The target is a bacterial protein with an HTH hxlR-type domain, a winged helix-turn-helix fold found in transcription regulators that bind DNA. The sequence shown may be one domain of a longer protein.

Target sequence: MPVMNWRSNCPLSCALDVLGDKWSLLIVRDLFIHGSRTYSEFSESPEKISTNILAARLKLLTHLQLIKRVKPDSHRRGNAYELTDSGRALEPLLMAYGKWASRNLNQFNPGMTRL

The binding site is mostly helical. R29, D30, F32, I33, H34, E44, R88, E91, L94, M95 and G98 come from helices, K68 and E82 from strands, and G35, S36, P46, T113, R114 and L115 from loops. The surface is mixed: greasy side chains (F32, I33, L94, M95, L115) sit among basic ones (R29, K68, R88, R114) and acidic ones (E44, E82, E91).

The binder is a nanobody, numbered sequentially along its chain.

Starting binder sequence: QVQLVESGGGLVQAGGSLRLSCAASGFTLSTNNSHWYRQAPGKEREWVAAIYASGGSTHYADSVKGRFTISRDNAKNTVYLQMNSLKPEDTAVYYCNVVRVLDYWLADEYWGQGTQVTVSA

A model of the two together, with the target as the first chain:
Amino acid sequence: MPVMNWRSNCPLSCALDVLGDKWSLLIVRDLFIHGSRTYSEFSESPEKISTNILAARLKLLTHLQLIKRVKPDSHRRGNAYELTDSGRALEPLLMAYGKWASRNLNQFNPGMTRL
Amino acid sequence: QVQLVESGGGLVQAGGSLRLSCAASGFTLSTNNSHWYRQAPGKEREWVAAIYASGGSTHYADSVKGRFTISRDNAKNTVYLQMNSLKPEDTAVYYCNVVRVLDYWLADEYWGQGTQVTVSA
């Protein structure tokens, strides 16, 4: 069981201790978009996560039961990941991030996807 | 005007089967991710199944795996949930949910009004 070093008992602080890096919510996003992804398929994301960061994030998110490994019906793809019910509960958070960003950051990134 | 209309619910005996339908208008299901959710009285809404636009892969909650099958008919713009070997614990209002995906983003989300499924012992 990984030891979480919780900075405080504030729920926002706890969420950031788990999801406040650049990568964890993108892993969740990719699983929402595709349903499941193998380790190698996560590297297809346009943000280009490094293998060291990806491995560490997948391990933590699995331990905290936000994602789970699934046994493929075929052995050709290796291990895949999908969201648990707890991980699926992050969908409103992702939507809120995107809504806020598209409304408030577009002048700093004119190429941002419009709603 | 986006609309999702669920149908096919009803009363069925344990061990029986039902097929739910979710007919979409105002957008195309084949390019979006579709889900079924359910909510039993006094409980939180829970995810049941998904069919994804890319490749049409399907995924199921553990509680329904092997008994329920999600599918999509693109010509009819309709998503189905085939529910077999029904149990009283499957009793719930079943909701269709569609998530629009645009450019690696979960752009928007739509819900139907729900259809009641009641499984008697």

No laboratory binding data enter these notes; every structure and every effect described here is a computed prediction.

In the starting model, binder N33 (CDR1) hydrogen-bonds to the target backbone at F32 and I33. In CDR2, Y52 packs against I33, H34 and G35 and hydrogen-bonds to R88, while H59 packs on G35 and S36 and hydrogen-bonds to E82. CDR3 supplies V101 and Y104 against I33, L102 and D103 at T113, L106 on F32, and W105 across L94, M95, G98 and L115. Y104 also reaches R29 and P46. Framework W47 packs on R88, and binder E109 lies near target E91, an unfavorable pairing of like charges. This design is the first baseline.

## Variant 1: N33->E with Y52->M

The double mutation N33->E and Y52->M is predicted to be damaging, and the baseline is unchanged. Before it, N33 hydrogen-bonds to the backbone of F32 and I33, and Y52 combines packing on I33, H34 and G35 with a hydrogen bond to R88. The model gives no reliable placement for the variant, so its new contacts cannot be read. Glutamate adds a negative charge and methionine removes an aromatic ring and a hydroxyl; either could contribute, and the pair does not show which matters more.

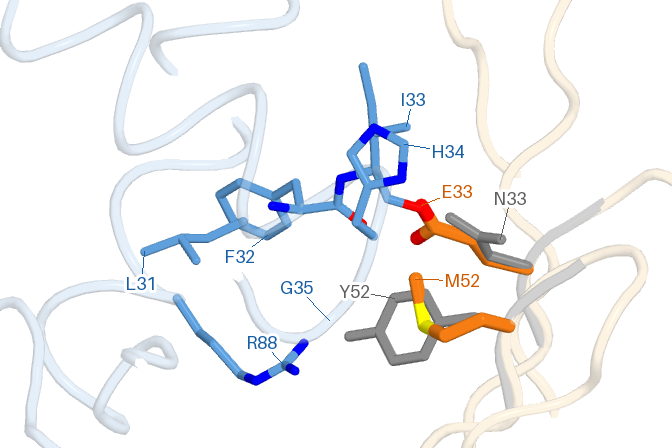
Close-up of N33->E and Y52->M laid onto the earlier design's pose, with the old side chains gray, the new ones orange and target residues L31, F32, I33, H34, G35 and R88 blue. Throughout, dashed lines are the polar contacts of just the one model drawn; some don't hold up in repeat predictions, and the text doesn't count them.

## Variant 2: D103->T

Swapping the CDR3 aspartate for threonine, D103->T, is predicted to be tolerated, with little change in either direction. The baseline stays as it is. D103 hydrogen-bonds to target T113 and packs on it; T103 only grazes that residue. Nearby, L102 loses its packing on T113, Y104 its contact with I33, and W105 its contact with M95. Since so much contact goes at so little predicted cost, the D103 hydrogen bond is probably worth little here.

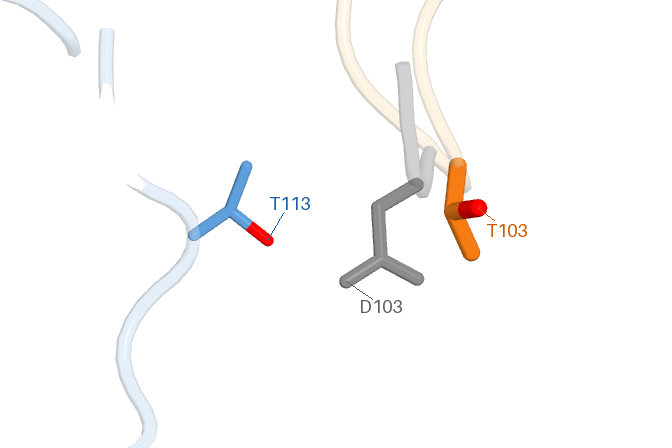
Close-up of D103->T beside target residue T113.

## Variant 3: D103->Y with Y104->I

Two neighboring CDR3 mutations, D103->Y and Y104->I, are together computed to be unfavorable, so neither is kept. In the baseline, D103 holds T113 while Y104 packs on R29, I33 and P46. The variant has no dependable modelled pose, which leaves its contacts unknown. One plausible factor is that isoleucine lacks the aromatic ring that Y104 lays against this mixed patch, but the bulky tyrosine at 103 could equally be at fault.

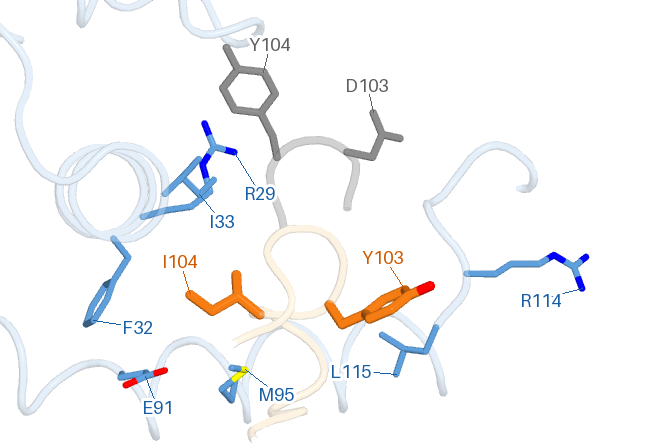
Close-up of D103->Y and Y104->I laid onto the earlier design's pose, near target residues R29, F32, I33, E91, M95, R114 and L115.

## Variant 4: V99->A

Trimming a CDR3 valine with V99->A is predicted to be roughly neutral, and the baseline carries on unchanged. V99 makes only slight contact with target E91, and A99 makes no lasting contact at all. Other parts of the interface shift. Binder Y37 gains a hydrogen bond to E91 and H59 gains packing on E82, but N33 loses its hydrogen bond to the F32 backbone, Y104 leaves I33, and binder D62 comes near target D85, another like-charge pair. A small side chain that touches little probably has little to lose.

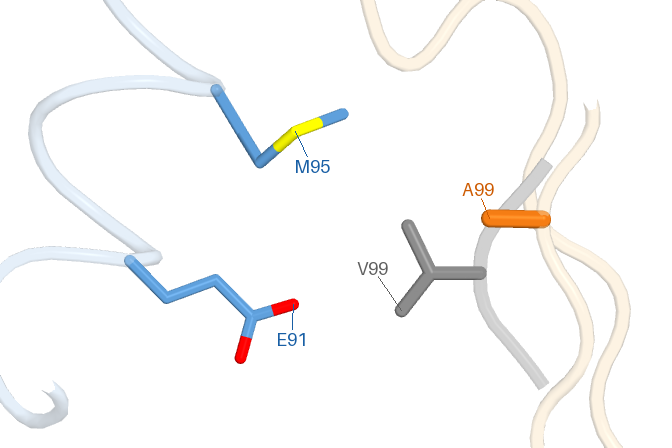
Close-up of V99->A near target residues E91 and M95.

## Variant 5: H59->L

The CDR2 mutation H59->L is predicted to be advantageous, and L59 joins the baseline. H59 packs on G35 and S36 and hydrogen-bonds to E82; L59 packs on G35 and E82 without that hydrogen bond. Two others disappear as well, from N33 to the F32 backbone and from Y52 to R88. The listed contacts therefore do not explain the gain. Perhaps a nonpolar side chain simply suits this packed position better than a polar one.

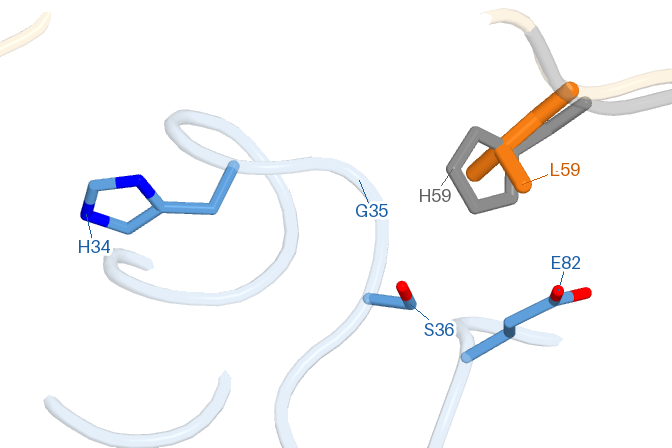
Close-up of H59->L near target residues H34, G35, S36 and E82.

## Variant 6: Y52->S

With L59 in place, Y52->S is predicted to be strongly damaging, and Y52 remains in the baseline. The tyrosine now packs on I33, H34 and G35, with no hydrogen bond to R88. For S52 the model finds no pose that can be trusted. Serine is small and polar, so it likely cannot replace the broad aromatic surface that covers these three target residues.

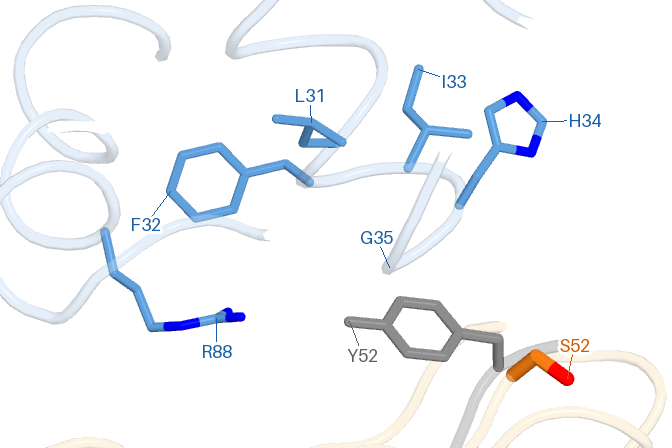
Close-up of Y52->S laid onto the earlier design's pose, near target residues L31, F32, I33, H34, G35 and R88.

## Variant 7: A107->L

Enlarging a CDR3 alanine, A107->L, is computed to make almost no difference, so A107 stays. The alanine makes only marginal contact with target L115, whereas L107 packs firmly against it, greasy on greasy. Elsewhere D103 loses its packing on T113, and binder K65 comes close to target K68, setting two positive charges near each other. These losses may offset the new contact.

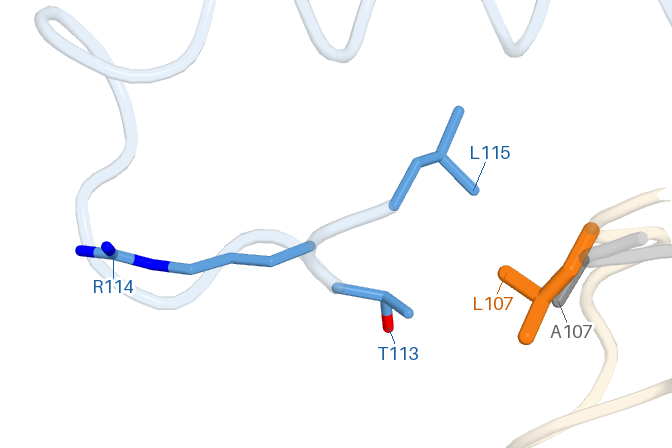
Close-up of A107->L near target residues T113, R114 and L115.

## Variant 8: S54->Q with G55->R

For the CDR2 pair S54->Q and G55->R, the modelled interaction gets stronger, and both mutations enter the baseline. Neither S54 nor G55 has a steady target contact beforehand. Afterwards Q54 hydrogen-bonds to H34, while R55 has only a faint contact with E41, a residue of opposite charge. One backbone hydrogen bond, from Y104 to R29, is lost. The longer polar side chains probably help by reaching a surface that serine and glycine do not, though the pair leaves their separate shares unknown.

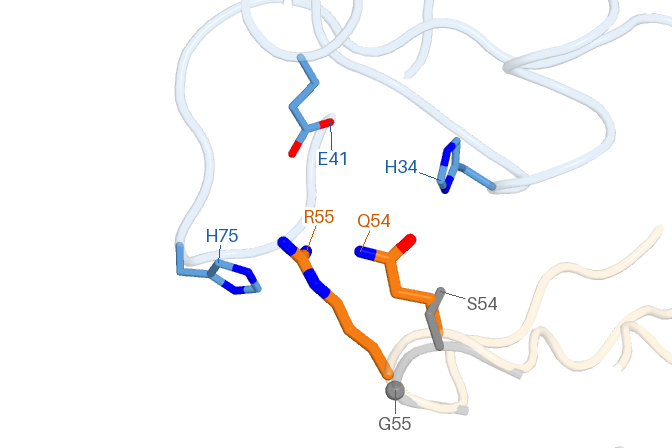
Close-up of S54->Q and G55->R near target residues H34, E41 and H75.

## Variant 9: L106->T

In CDR3, L106->T is computed to be unfavorable, and the leucine is retained. L106 packs on F32, L94 and M95, a distinctly greasy patch. T106 makes only glancing contact with M95 and L115. W105 picks up packing on M95, but Y104 loses I33. The likely reason is that threonine is smaller and more polar than leucine and fills this nonpolar patch poorly.

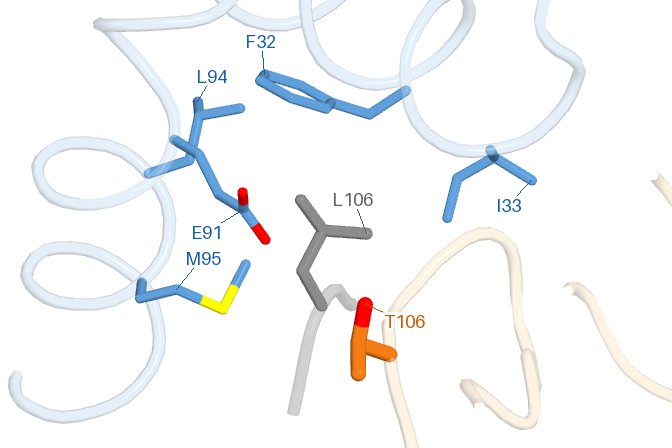
Close-up of L106->T near target residues F32, I33, E91, L94 and M95.

## Variant 10: Y52->M

Tested alone on the current baseline, Y52->M is predicted to be damaging, and the tyrosine stays. Y52 packs on I33, H34 and G35; M52 keeps H34 and G35 but loses I33. Methionine is nonpolar and fairly large, yet it has no aromatic ring, which may be what this spot misses. The result also suggests that Y52->M could have contributed to the earlier loss alongside N33->E, although the background differs.

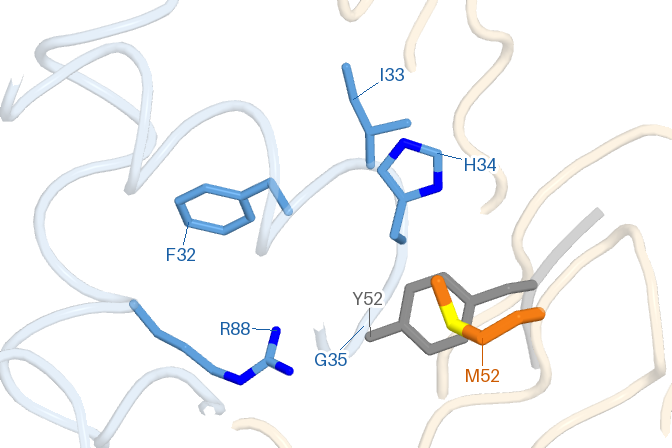
Close-up of Y52->M near target residues F32, I33, H34, G35 and R88.

## Variant 11: Y52->E with L59->F

Changing two CDR2 positions at once, Y52->E and L59->F, makes the modelled interaction much weaker. The baseline keeps Y52, packed on I33, H34 and G35, and L59, packed on G35 and E82. No credible pose emerges for the variant, so the fate of those contacts is unknown. Glutamate replaces an aromatic ring with a negative charge, a likely handicap beside I33, but the effect of phenylalanine at 59 cannot be separated out.

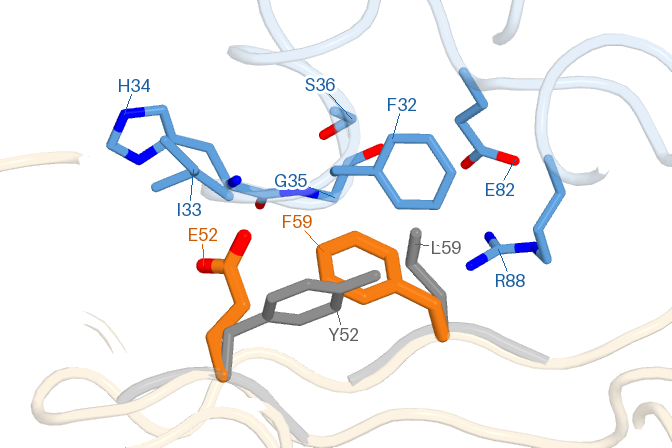
Close-up of Y52->E and L59->F laid onto the earlier design's pose, near target residues F32, I33, H34, G35, S36, E82 and R88.

## Variant 12: Y52->R

The single mutation Y52->R is predicted to be severely damaging, and the baseline does not move. Again the tyrosine's packing on I33, H34 and G35 is at stake, and again the variant's modelled position is too uncertain to interpret. Arginine is long enough to reach the target, so length alone is evidently not sufficient. Its positive charge is probably a poor replacement for an aromatic ring against I33.

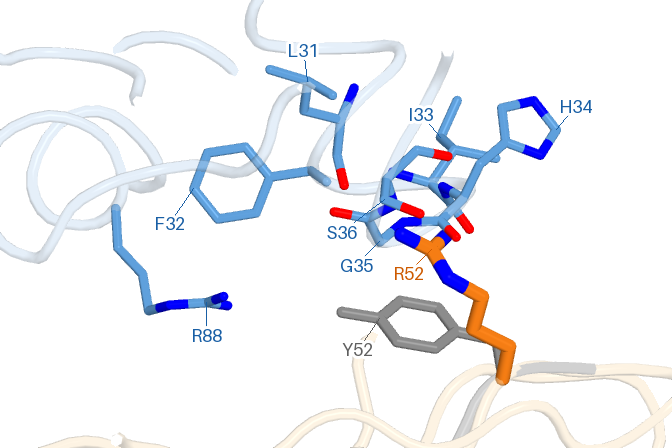
Close-up of Y52->R laid onto the earlier design's pose, near target residues L31, F32, I33, H34, G35, S36 and R88.

## Variant 13: Y52->A

Cutting the same side chain back with Y52->A is computed to be highly unfavorable, so Y52 is kept. Its contacts with I33, H34 and G35 have no readable counterpart, because the model cannot place the variant with confidence. Alanine is nonpolar but tiny. The probable cause is the loss of nearly all the surface that tyrosine offers.

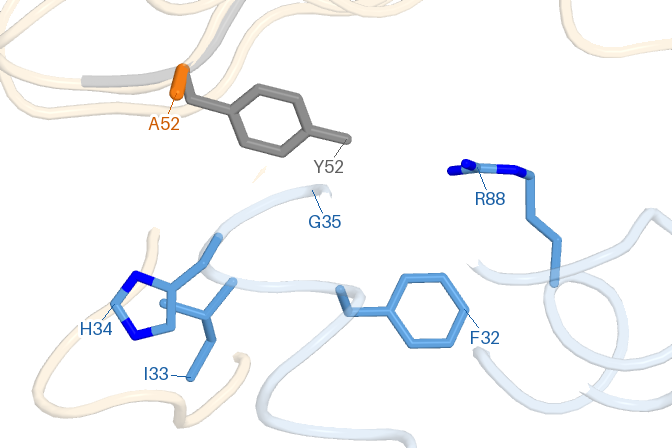
Close-up of Y52->A laid onto the earlier design's pose, near target residues F32, I33, H34, G35 and R88.

## Variant 14: W105->Q

Replacing a large CDR3 aromatic, W105->Q is predicted to be advantageous, and Q105 becomes part of the baseline. W105 packs on G98, K99, R114 and L115. Q105 covers less, keeping only L115 from that set, but its side chain gains a hydrogen bond to the target backbone at L94. That polar contact may be worth more here than the wider packing it replaces.

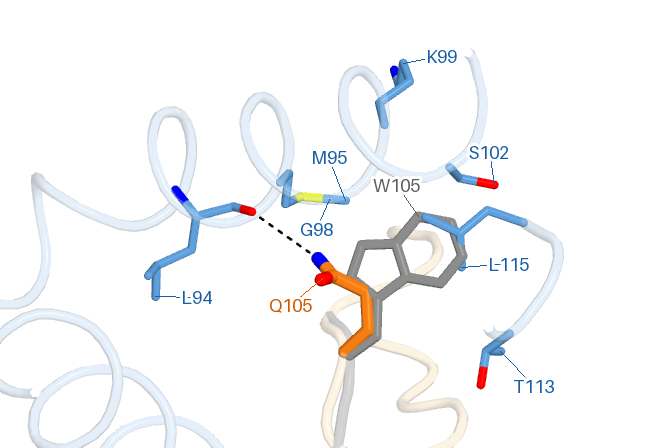
Close-up of W105->Q near target residues L94, M95, G98, K99, S102, T113 and L115.

## Variant 15: D108->Q

The CDR3 mutation D108->Q is predicted to be tolerated, with no clear gain or loss, and D108 remains. Both the aspartate and the glutamine make only light contact with target M95. L106 gains packing on I33, without a visible benefit overall. Removing a negative charge probably matters little where the side chain engages the target so weakly.

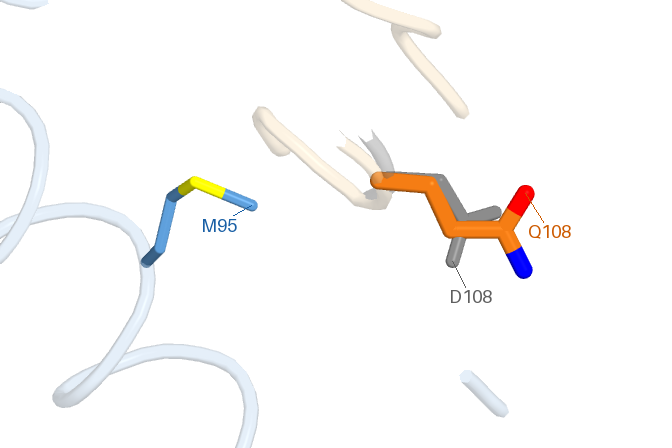
Close-up of D108->Q near target residue M95.

## Variant 16: R100->L

At another CDR3 position, R100->L is computed to be close to neutral, leaving the baseline as it was. Neither R100 nor L100 makes a steady contact with the target. The change from a charged to a greasy side chain is considerable, but it probably happens too far from the target to count.

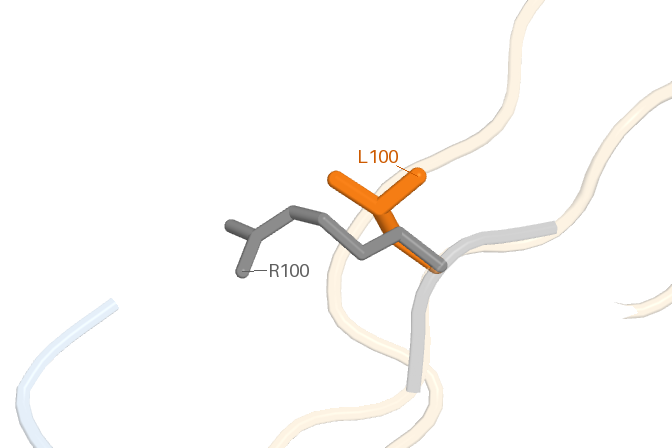
Close-up of R100->L, with no target residue close enough to be drawn.

## Variant 17: N33->W with Q105->L

Joining a CDR1 change to a CDR3 change, N33->W and Q105->L are together predicted to be strongly damaging, and neither is kept. N33 hydrogen-bonds to the I33 backbone; W33 retains such a bond and adds packing on I33. Q105 hydrogen-bonds to the L94 backbone and packs on L115, whereas L105 packs on G98 and L115 without the bond. Y52 also loses I33. Leucine cannot make the side-chain hydrogen bond, which may explain part of the drop, but the bulk of W33 may matter too.

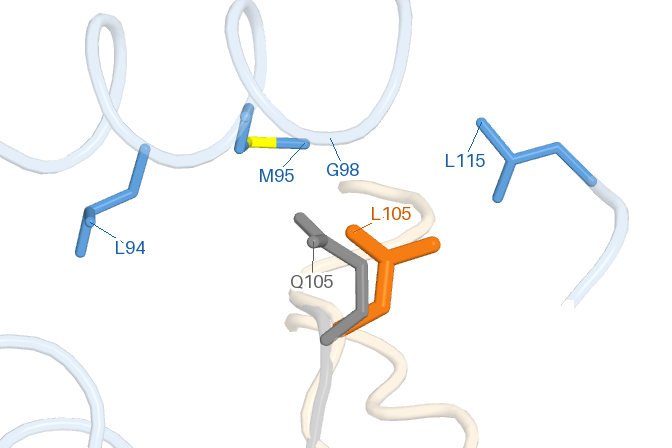
Close-up of Q105->L near target residues L94, M95, G98 and L115.

## The final design

The best design carries S54->Q, G55->R, H59->L and W105->Q. Its interaction is predicted to be far stronger than that of the starting binder, and the model is confident in the interface.

Final binder sequence: QVQLVESGGGLVQAGGSLRLSCAASGFTLSTNNSHWYRQAPGKEREWVAAIYAQRGSTLYADSVKGRFTISRDNAKNTVYLQMNSLKPEDTAVYYCNVVRVLDYQLADEYWGQGTQVTVSA

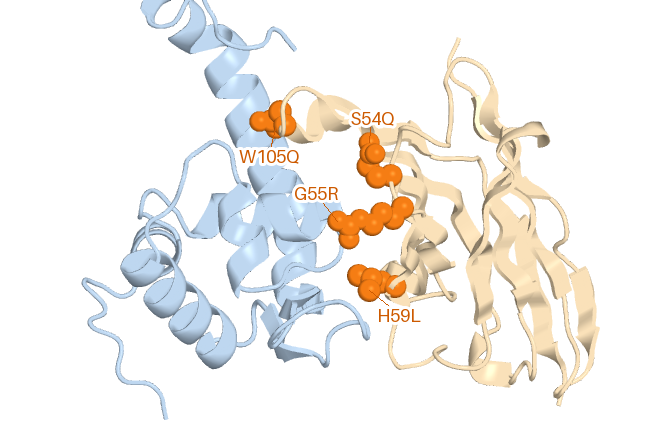
The whole final complex, with the target pale blue, the binder pale orange and the side chains that differ from the start shown as orange spheres.

## What this target wants from a binder

The predictions favor an aromatic anchor at binder position 52, packed on target I33, H34 and G35. Serine, alanine and arginine are each strongly damaging there in the models, and methionine is less so but still unfavorable. Glutamate fails too, though only in a pair. Tyrosine is the only aromatic tried, so whether its hydroxyl matters remains open.

Position 106 calls for a greasy side chain against F32 and L94, since threonine is predicted to weaken the interaction. At 59, leucine is preferred to histidine. At 105, glutamine is favored over tryptophan, plausibly for its hydrogen bond to the L94 backbone, and the loss seen with leucine there comes with a second change. Longer polar side chains at 54 and 55 help as a pair, with Q54 making the clearer contact, to H34.

Keeping N33, which hydrogen-bonds to the I33 backbone, and Y104, which packs on R29, I33 and P46, is the cautious choice; both were changed only in pairs that did worse. Positions 99, 100, 103, 107 and 108 each tolerate the one single change tried, so they look like places to vary for other reasons.

What to avoid, on these predictions, is a small or charged residue at 52 or a small polar one at 106. It also seems sensible not to crowd like charges together. Binder D62 forms a salt bridge with target K68 in the final model, whereas binder E109 still sits near target E91, a pairing no variant has tested.